Substitutions in a minibinder against a PadR family transcriptional regulator

A tyrosine, set in a helix just after two nearby arginines, was the most distinctive residue of the site examined on this PadR family transcriptional regulator from Sulfolobaceae. The binder was a helical minibinder of 78 residues, and each trial was built from, and compared with, the best design so far. All structures and effects on binding described here were computed, and none was measured.

Target sequence: MKGERMIILRGLLPVFVSFIIYKRGKRARAADIVKDLQCLYGKPIPKSLVFTTLKRLIRYGVVEKETDGNRTFYILNEDGEVFLIRHIEILKNLNVVIQKVIKEMENNG

Starting binder sequence: MSPAEILIEALRADLREIRRIIRARLVNAASFSVFQQFQPINSVLVLIATSEDDRRTARRLGREYDRLFDRWERLPPN

Here is the predicted structure of the unmutated complex.
């Protein structure tokens, strides 16, 4: 079971990172993203994990990288907002499945 | 249907969609979101599975997902 909590978090990292950018006005620096993730998770998060996630989000058209002189910003674009909306539906579907599981366990327990 | 069987069927349905996405070479935000739902469901299945058959199935589906995701990531974005 080592790393099971990290595995679950990794599966949701693209969504959490996208949501953090959204909450910061759809524009955020990597340092702020790391800080907000650490607050959410309650433990230190490796910066490399955040950068890997951002690279994926950029590759797949969710996030755009913007350089303003010596500062780098990550921008949640229109497709990224759609990505977040679709993830809300995914979470709703997952919640339905989880509630069925909980109900079965409560009825048998 | 047991709780584990419900999750297994959800994972199988997700893999069918994933295979379709790869065949169509769809590499964008929409197709990425389909991949995103697999790991949370699989993680819950791993935690709640009580039979050896269900645990074996969960691991097999997870390995197939990993192979498909690796293949998909090698496709050019569009």
């Amino acid at each position: 079971m080592k790393g099971e909590r990290m595995i679950i978090l990794r599966g949701l990292l693209p969504v959490f990172v996208s949501f953090i950018i959204y909450k910061r006005g759809k524009r955020a620096r990597a340092a702020d993203i790391v800080k907000d993730l650490q607050c959410l998770y309650g433990k230190p998060i490796p910066k490399s994990l955040v950068f890997t996630t951002l690279k994926r989000l950029i590759r797949y058209g969710v996030v755009e990288k913007e350089t303003d002189g010596n500062r780098t910003f990550y921008i949640l674009n229109e497709d990224g907002e759609v990505f977040l909306i679709r993830h809300i539906e995914i979470l709703k579907n997952l919640n339905v499945v989880i509630q069925k599981v909980i109900k079965e366990m409560e009825n048998n327990g | 249907m047991s709780p584990a069987e419900i999750l297994i069927e959800a994972l199988r349905a997700d893999l069918r969609e994933i295979r379709r996405i790869i065949r169509a070479r769809l590499v964008n935000a929409a197709s990425f979101s389909v991949f995103q739902q697999f790991q949370p469901i699989n993680s819950v299945l791993v935690l709640i599975a009580t039979s050896e058959d269900d645990r074996r199935t969960a691991r097999r589906l997870g390995r197939e997902y990993d192979r498909l995701f690796d293949r998909w990531e090698r496709l050019p974005p569009n």

Trial 1. A30K, in helix 2 of the binder, was predicted to be harmless but brought no gain. It replaced a methyl group with a long, positively charged side chain. Neither version could be placed reliably on the target, so there were no contacts to compare, and the starting design was retained.

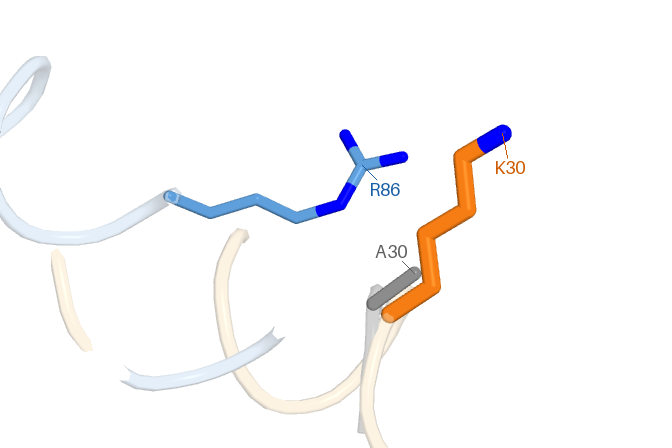
A30K near target Arg86, with the old side chain in gray, the new one in orange and the target in blue. Throughout, dashed lines are the polar contacts of just the one model drawn; the description keeps to bonds found in a majority of the models.

Trial 2. P77R, in the loop at the binder's C-terminus, left the design about as likely to bind, by the model. Exchanging a rigid proline for a flexible, cationic arginine did not settle where the binder sat, and the substitution was dropped.

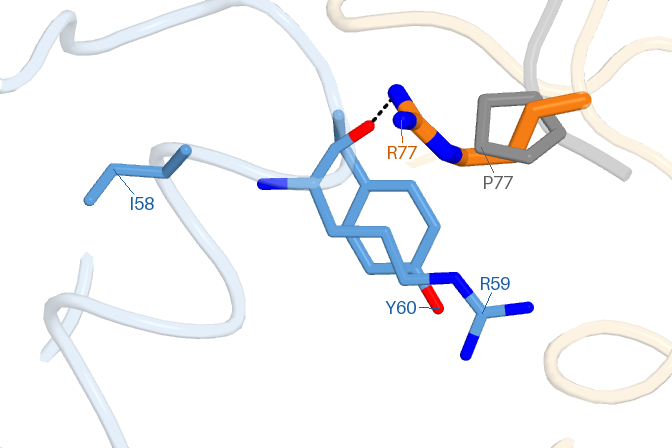
P77R with target Ile58, Arg59 and Tyr60.

Trial 3. Q39E/V46K, both in helix 2, made no appreciable difference to predicted binding. The pair turned an amide into an acid and a small hydrophobic residue into a base. The binder's placement remained uncertain, and neither substitution was kept.

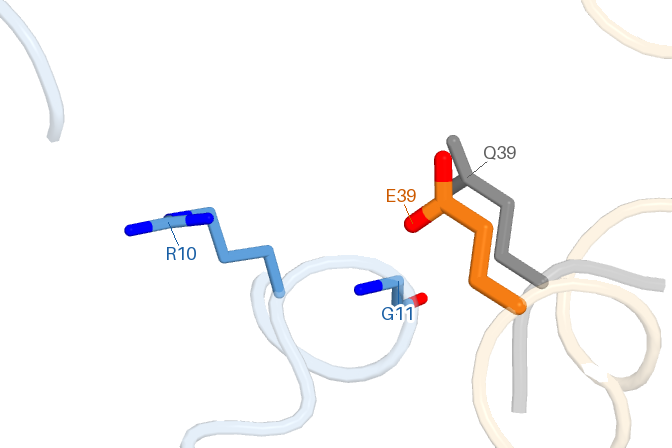
Q39E with target Arg10 and Gly11.

Trial 4. L11A/F69V, in helices 1 and 3, was predicted to be neutral and was not adopted. Both substitutions removed hydrophobic bulk. With no dependable interface before or after, the result said little about what either position could contribute in a bound complex.

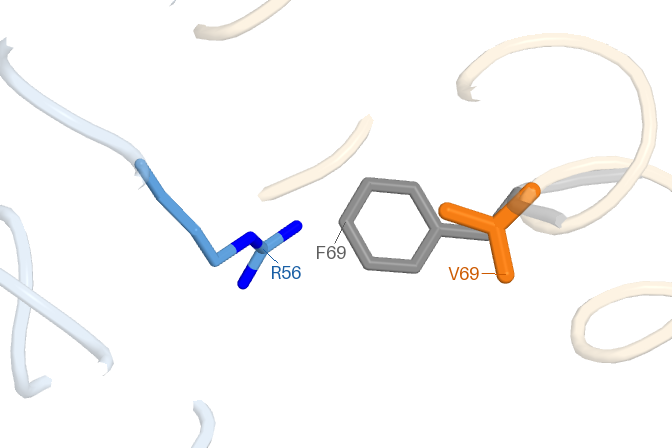
F69V with target Arg56.

Trial 5. With L7F, in helix 1, the modelled likelihood of binding stayed about level. An aromatic ring offers a broader nonpolar surface than leucine, but the binder still found no well-defined position, and Leu7 stayed.

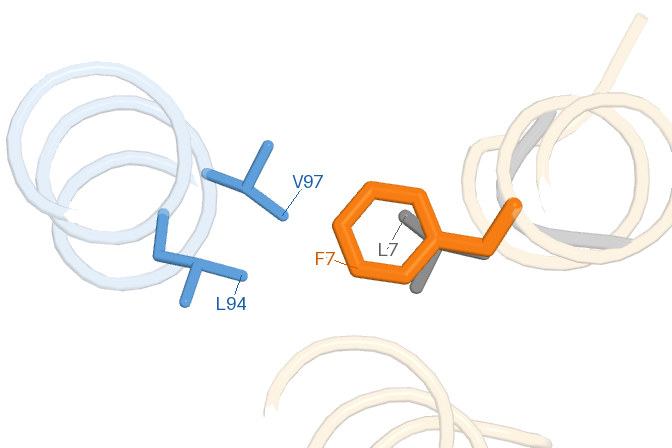
L7F with target Leu94 and Val97, the old binder being laid onto the new pose.

Trial 6. A29R, in helix 2, was predicted to be neither helpful nor harmful. Arginine added reach and positive charge, yet the arrangement of the two proteins remained unresolved. The starting design was still the best design so far.

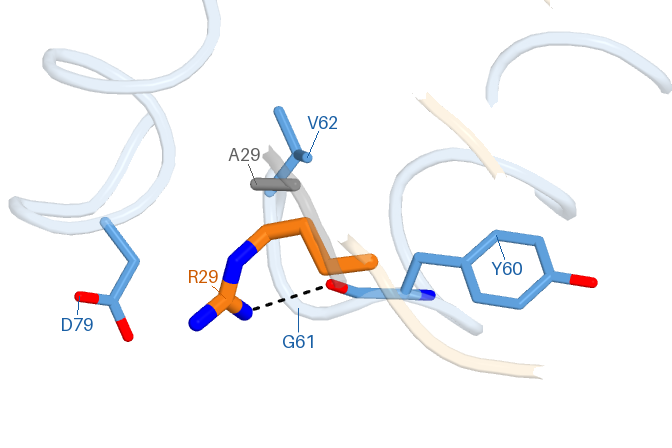
A29R with target Tyr60, Gly61, Val62 and Asp79.

Trial 7. N28Y, in the loop leading into helix 2, made the design less likely to bind, by the model. Asparagine often suits the backbone geometry of turns, and a bulky ring may have fitted this loop less well. That reading was tentative, since neither design gave trustworthy contacts. Asn28 was retained.

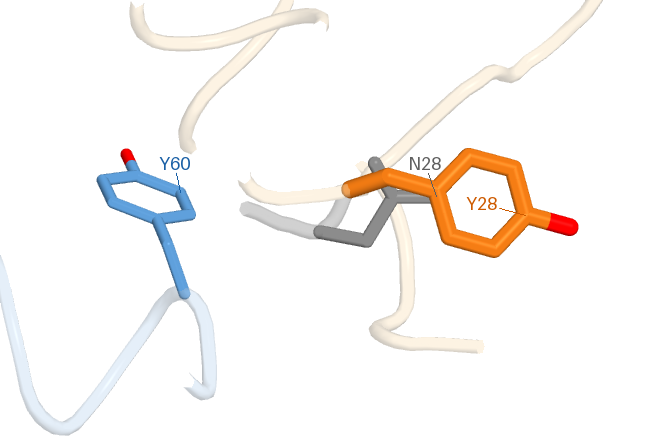
N28Y with target Tyr60.

Trial 8. F32Y/Q36V, both in helix 2, made the design far more likely to bind, by the model. Where the earlier binder had no settled placement, Tyr32 now lay against target Tyr60 and Phe83, and Val36 nestled against target Pro14, Phe83 and His87. Tyrosine kept an aromatic ring while adding a hydroxyl, and valine replaced a flexible polar amide with a compact nonpolar group. Both plausibly suited this ring-rich patch of the target, but the gain could not be assigned to either alone. The pair was carried forward.

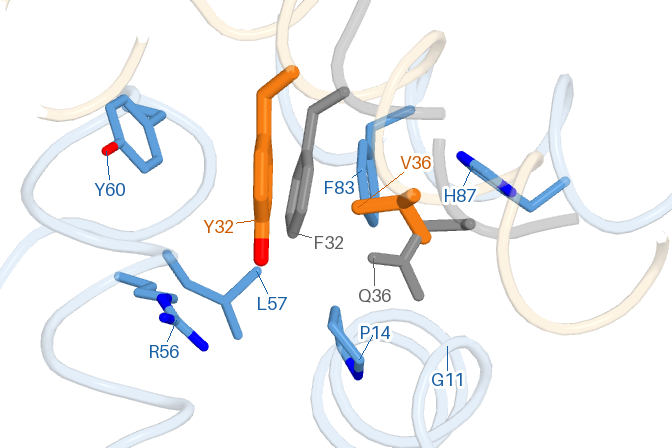
F32Y/Q36V with target residues including Pro14, Tyr60, Phe83 and His87.

Trial 9. W72F, in helix 3, was predicted to be helpful. Phenylalanine rested on target Tyr60, as tryptophan had done. Elsewhere, binder Phe69 gained contact with target Arg56, while binder Glu73 lost a hydrogen bond to target Tyr60. The smaller ring may have let helix 3 fit the target more comfortably without giving up aromatic packing. Phe72 became part of the best design so far.

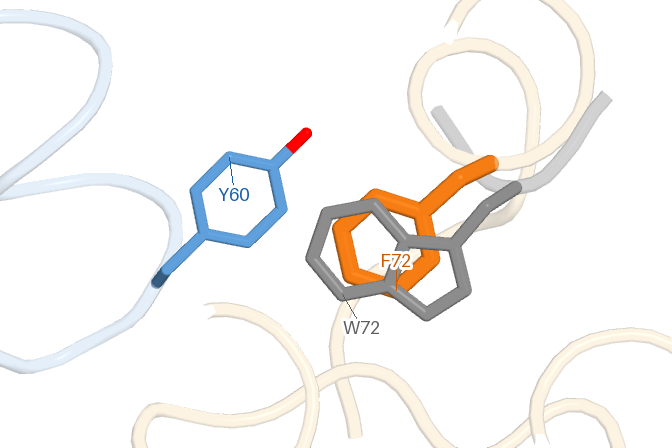
W72F with target Tyr60.

Trial 10. After I6E, in helix 1, the design was more likely to bind, by the model. Isoleucine had made no consistent contact with the target, whereas glutamate formed a salt bridge with target Lys100. The likely benefit was the exchange of a hydrophobic group unused by the interface for a complementary charge at its edge. The substitution was kept.

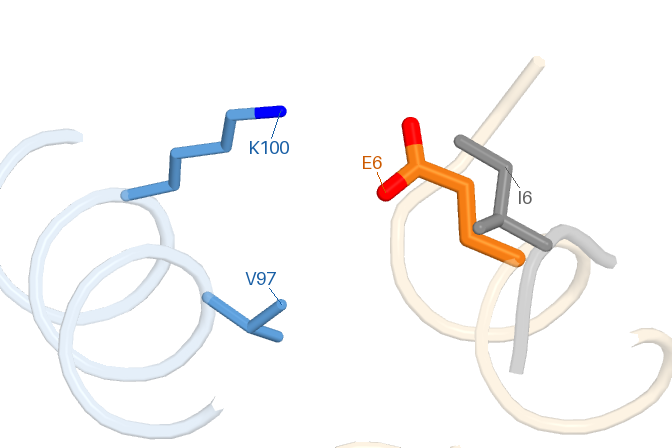
I6E with target Val97 and Lys100.

Trial 11. Y32E/P40N, both in helix 2, was predicted to be very harmful. Binder Tyr32 had lain against target Tyr60 and Phe83, and Pro40 against target Leu12; afterwards the binder could no longer be positioned with confidence. Charged and polar groups are costly to bury against nonpolar surfaces, which could explain the loss, although the share due to each substitution was unknown. Both were discarded.

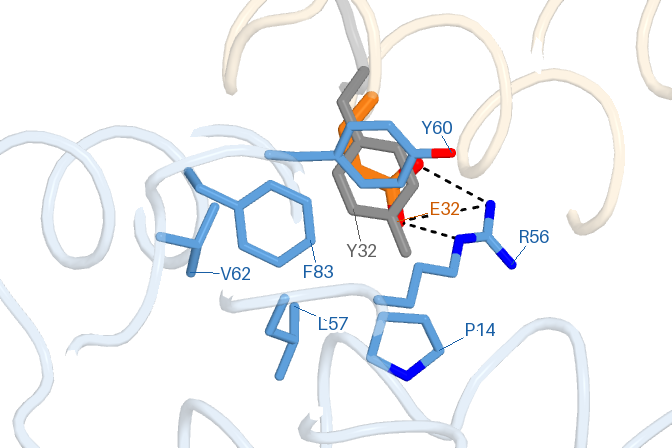
Y32E with target residues including Arg56, Tyr60 and Phe83.

Trial 12. P40L, in helix 2, was predicted to be helpful. Proline had touched target Leu12, and leucine kept that contact while extending to target Gly11, His87 and Leu91. The larger side chain appeared to fill a mostly nonpolar hollow, and removing proline may also have steadied the helix. Binder Leu7 lost its contact with target Val97, and binder Ser33 its contact with target Phe83, evidently at an acceptable cost. Leu40 was carried forward.

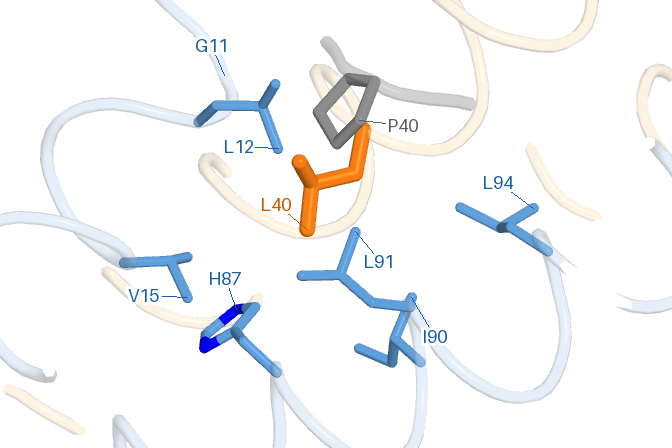
P40L with target residues including Gly11, Leu12, His87 and Leu91.

Trial 13. Y32I/I48L, both in helix 2, left the design far less likely to bind, by the model. In the best design so far, Tyr32 met target Arg56, Tyr60 and Phe83, and Ile48 met target Val101. The variant had no reliable bound arrangement. Both new residues were hydrophobic, which suggested that shape mattered as well as nonpolar character. Loss of the flat ring was a plausible cause, but it was not separated from the change at position 48. Neither substitution was kept.

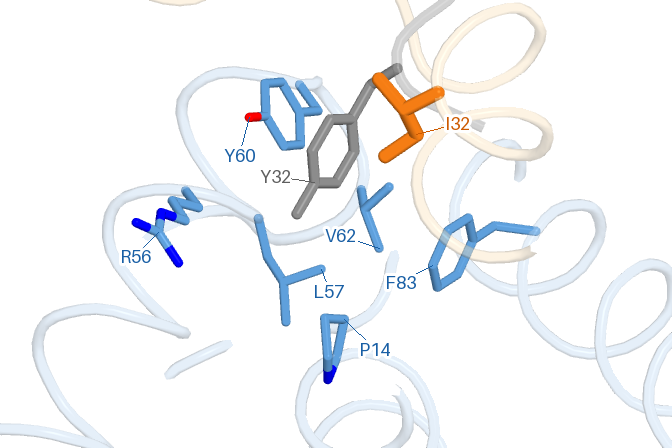
Y32I with target residues including Arg56, Tyr60 and Phe83.

Trial 14. V34N, in helix 2, was predicted to be strongly harmful. Valine had only grazed target Arg86, and asparagine made no lasting contact, so the position's own contacts did not explain so large an effect. Nearby, binder Ser33 lost its packing against target Arg86, Gln37 lost its hydrogen bond to that arginine, and Leu40 parted from target His87. New contacts of binder Ala4, Leu11 and Ser43 with target Glu104, Val97 and Ile8, respectively, did not compensate. Asparagine, a polar residue and a poor helix former, may have disturbed the seating of helix 2. Val34 was retained.

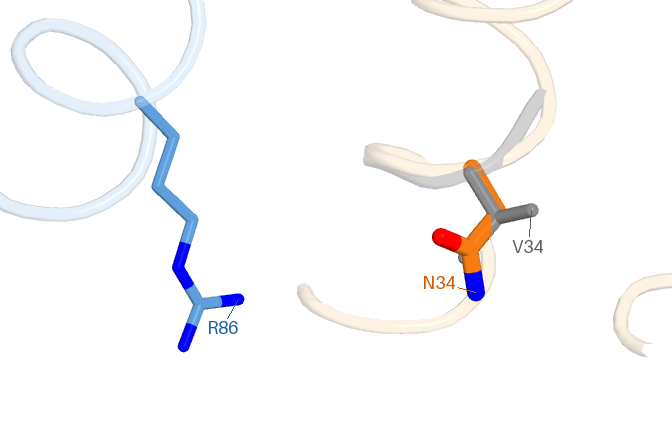
V34N with target Arg86.

Trial 15. P77V, in the C-terminal loop, was predicted to be harmless, with no advantage. Valine leaned on target Arg59 just as proline had, suggesting that either small nonpolar side chain could supply this peripheral contact. The best design so far kept Pro77.

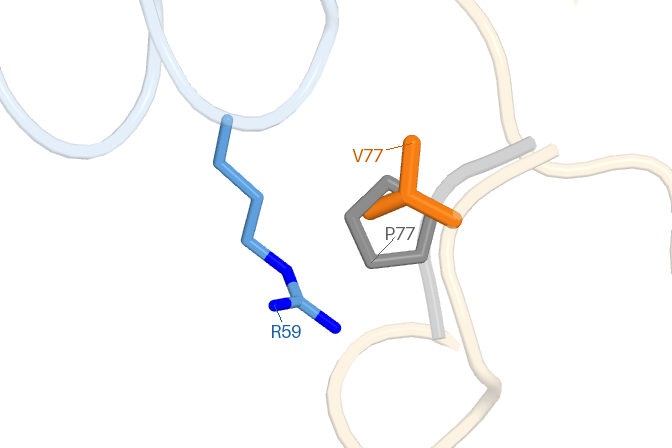
P77V with target Arg59.

Trial 16. With E73D, in helix 3, the design was about as likely to bind as before, by the model. Glutamate had formed a salt bridge with target Arg56 and a backbone hydrogen bond with target Arg59. Aspartate preserved these and added a salt bridge with Arg59 and a hydrogen bond to target Tyr60, while binder Leu47 gained contact with target Leu9. Exposed polar interactions compete with water, which may be why the richer network brought no clear return. Glu73 stayed.

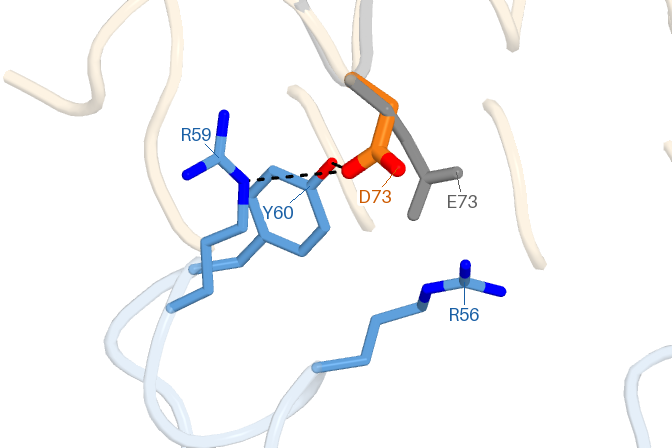
E73D with target Arg56, Arg59 and Tyr60.

Trial 17. Y32R, in helix 2, was predicted to be very harmful. Tyrosine had packed against target Arg56, Tyr60 and Phe83, whereas arginine held only Tyr60, and the binder shifted. Binder Val27 lost its packing with target Tyr60, Ala29 its main-chain hydrogen bond to that residue, and Ser33 its packing with target Arg86. In the shifted pose, binder Glu6 paired with target Lys100, Leu7 touched target Val97 and Ser33 hydrogen-bonded to target His87, without repairing the loss. This substitution isolated position 32 and suggested that a flexible cation, close to target Arg56, was a poor replacement for a ring spanning the aromatic patch. It was rejected.

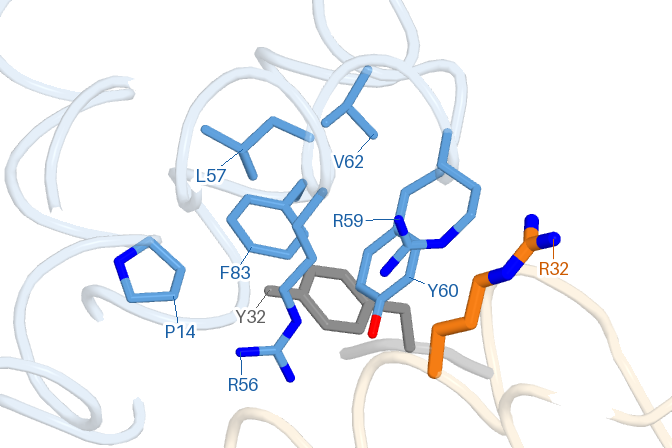
Y32R with target residues including Arg56, Arg59, Tyr60 and Phe83.

Trial 18. A29Q/F69W, in helices 2 and 3, had essentially no effect on predicted binding. Gln29 kept alanine's main-chain hydrogen bond with target Tyr60 and added packing against target Asp79 and Phe83. Trp69 kept phenylalanine's contact with target Arg56 and also reached Tyr60. There seemed to be room for larger side chains, although opposing effects of the two could not be excluded. The pair was not adopted.

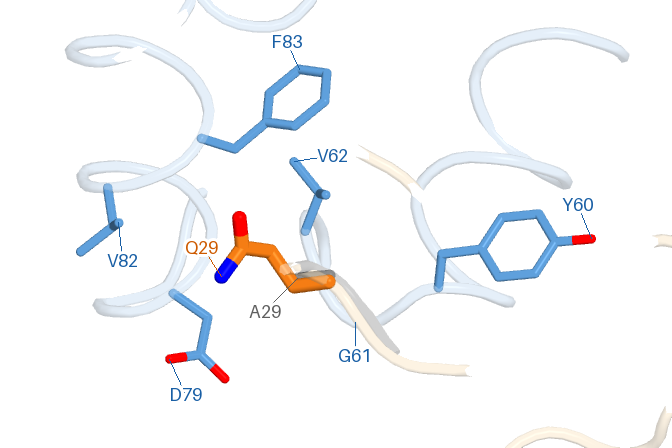
A29Q with target residues including Tyr60, Asp79 and Phe83.

Trial 19. Y32I/Q37K, both in helix 2, made the design much less likely to bind, by the model. Ile32 still touched target Tyr60 but lacked tyrosine's contacts with Arg56 and Phe83. Lys37 kept glutamine's packing against target Ile90 but lost the hydrogen bond to target Arg86, a residue whose positive charge lysine would tend to repel. Either substitution, or both, could have caused the decline, and both were discarded.

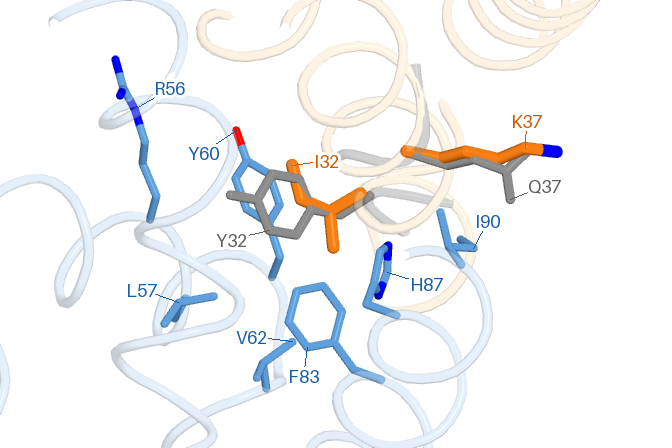
Y32I/Q37K with target residues including Arg56, Tyr60, Phe83 and Ile90.

The best design overall was that of trial 12, which carried I6E/F32Y/Q36V/P40L/W72F. It had a confidently predicted interface and was far more likely to bind than the starting design, by the model.

Final binder sequence: MSPAEELIEALRADLREIRRIIRARLVNAASYSVFVQFQLINSVLVLIATSEDDRRTARRLGREYDRLFDRFERLPPN

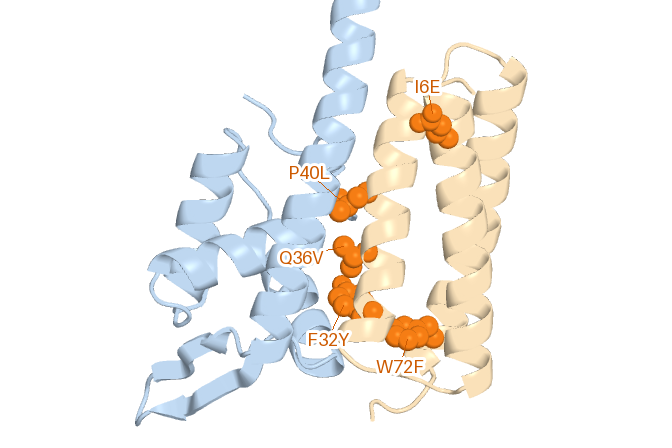
The final complex, with the target in pale blue, the binder in pale orange and the side chains that differ from the start as orange spheres.

The predictions favored a binder that laid a largely nonpolar face of helix 2 across this target. That face carried tyrosine at position 32 against target Arg56, Tyr60 and Phe83, a compact hydrophobic residue at 36 against Pro14, Phe83 and His87, and leucine at 40 reaching Leu12 and Leu91. Binder Ile41, Val44 and Ile48 continued the strip along target Leu94, Ile98 and Val101, while binder Ser33 and Gln37 made hydrogen bonds with target His87 and Arg86.

Around this core, the predictions favored phenylalanine over tryptophan at binder position 72, beside target Tyr60, which was also held by binder Val27 and the backbone of Ala29. Acidic residues suited the basic rim: either glutamate or aspartate served at position 73, and glutamate was preferred to isoleucine at 6, although its salt bridge to target Lys100 was not a steady feature of the final interface. The predictions argued against arginine at 32, asparagine at 34 and, less certainly, tyrosine at 28, and every paired substitution that removed Tyr32 also fared very badly. Additional contacts at positions 29, 69 and 73 were tolerated but did not improve predicted binding.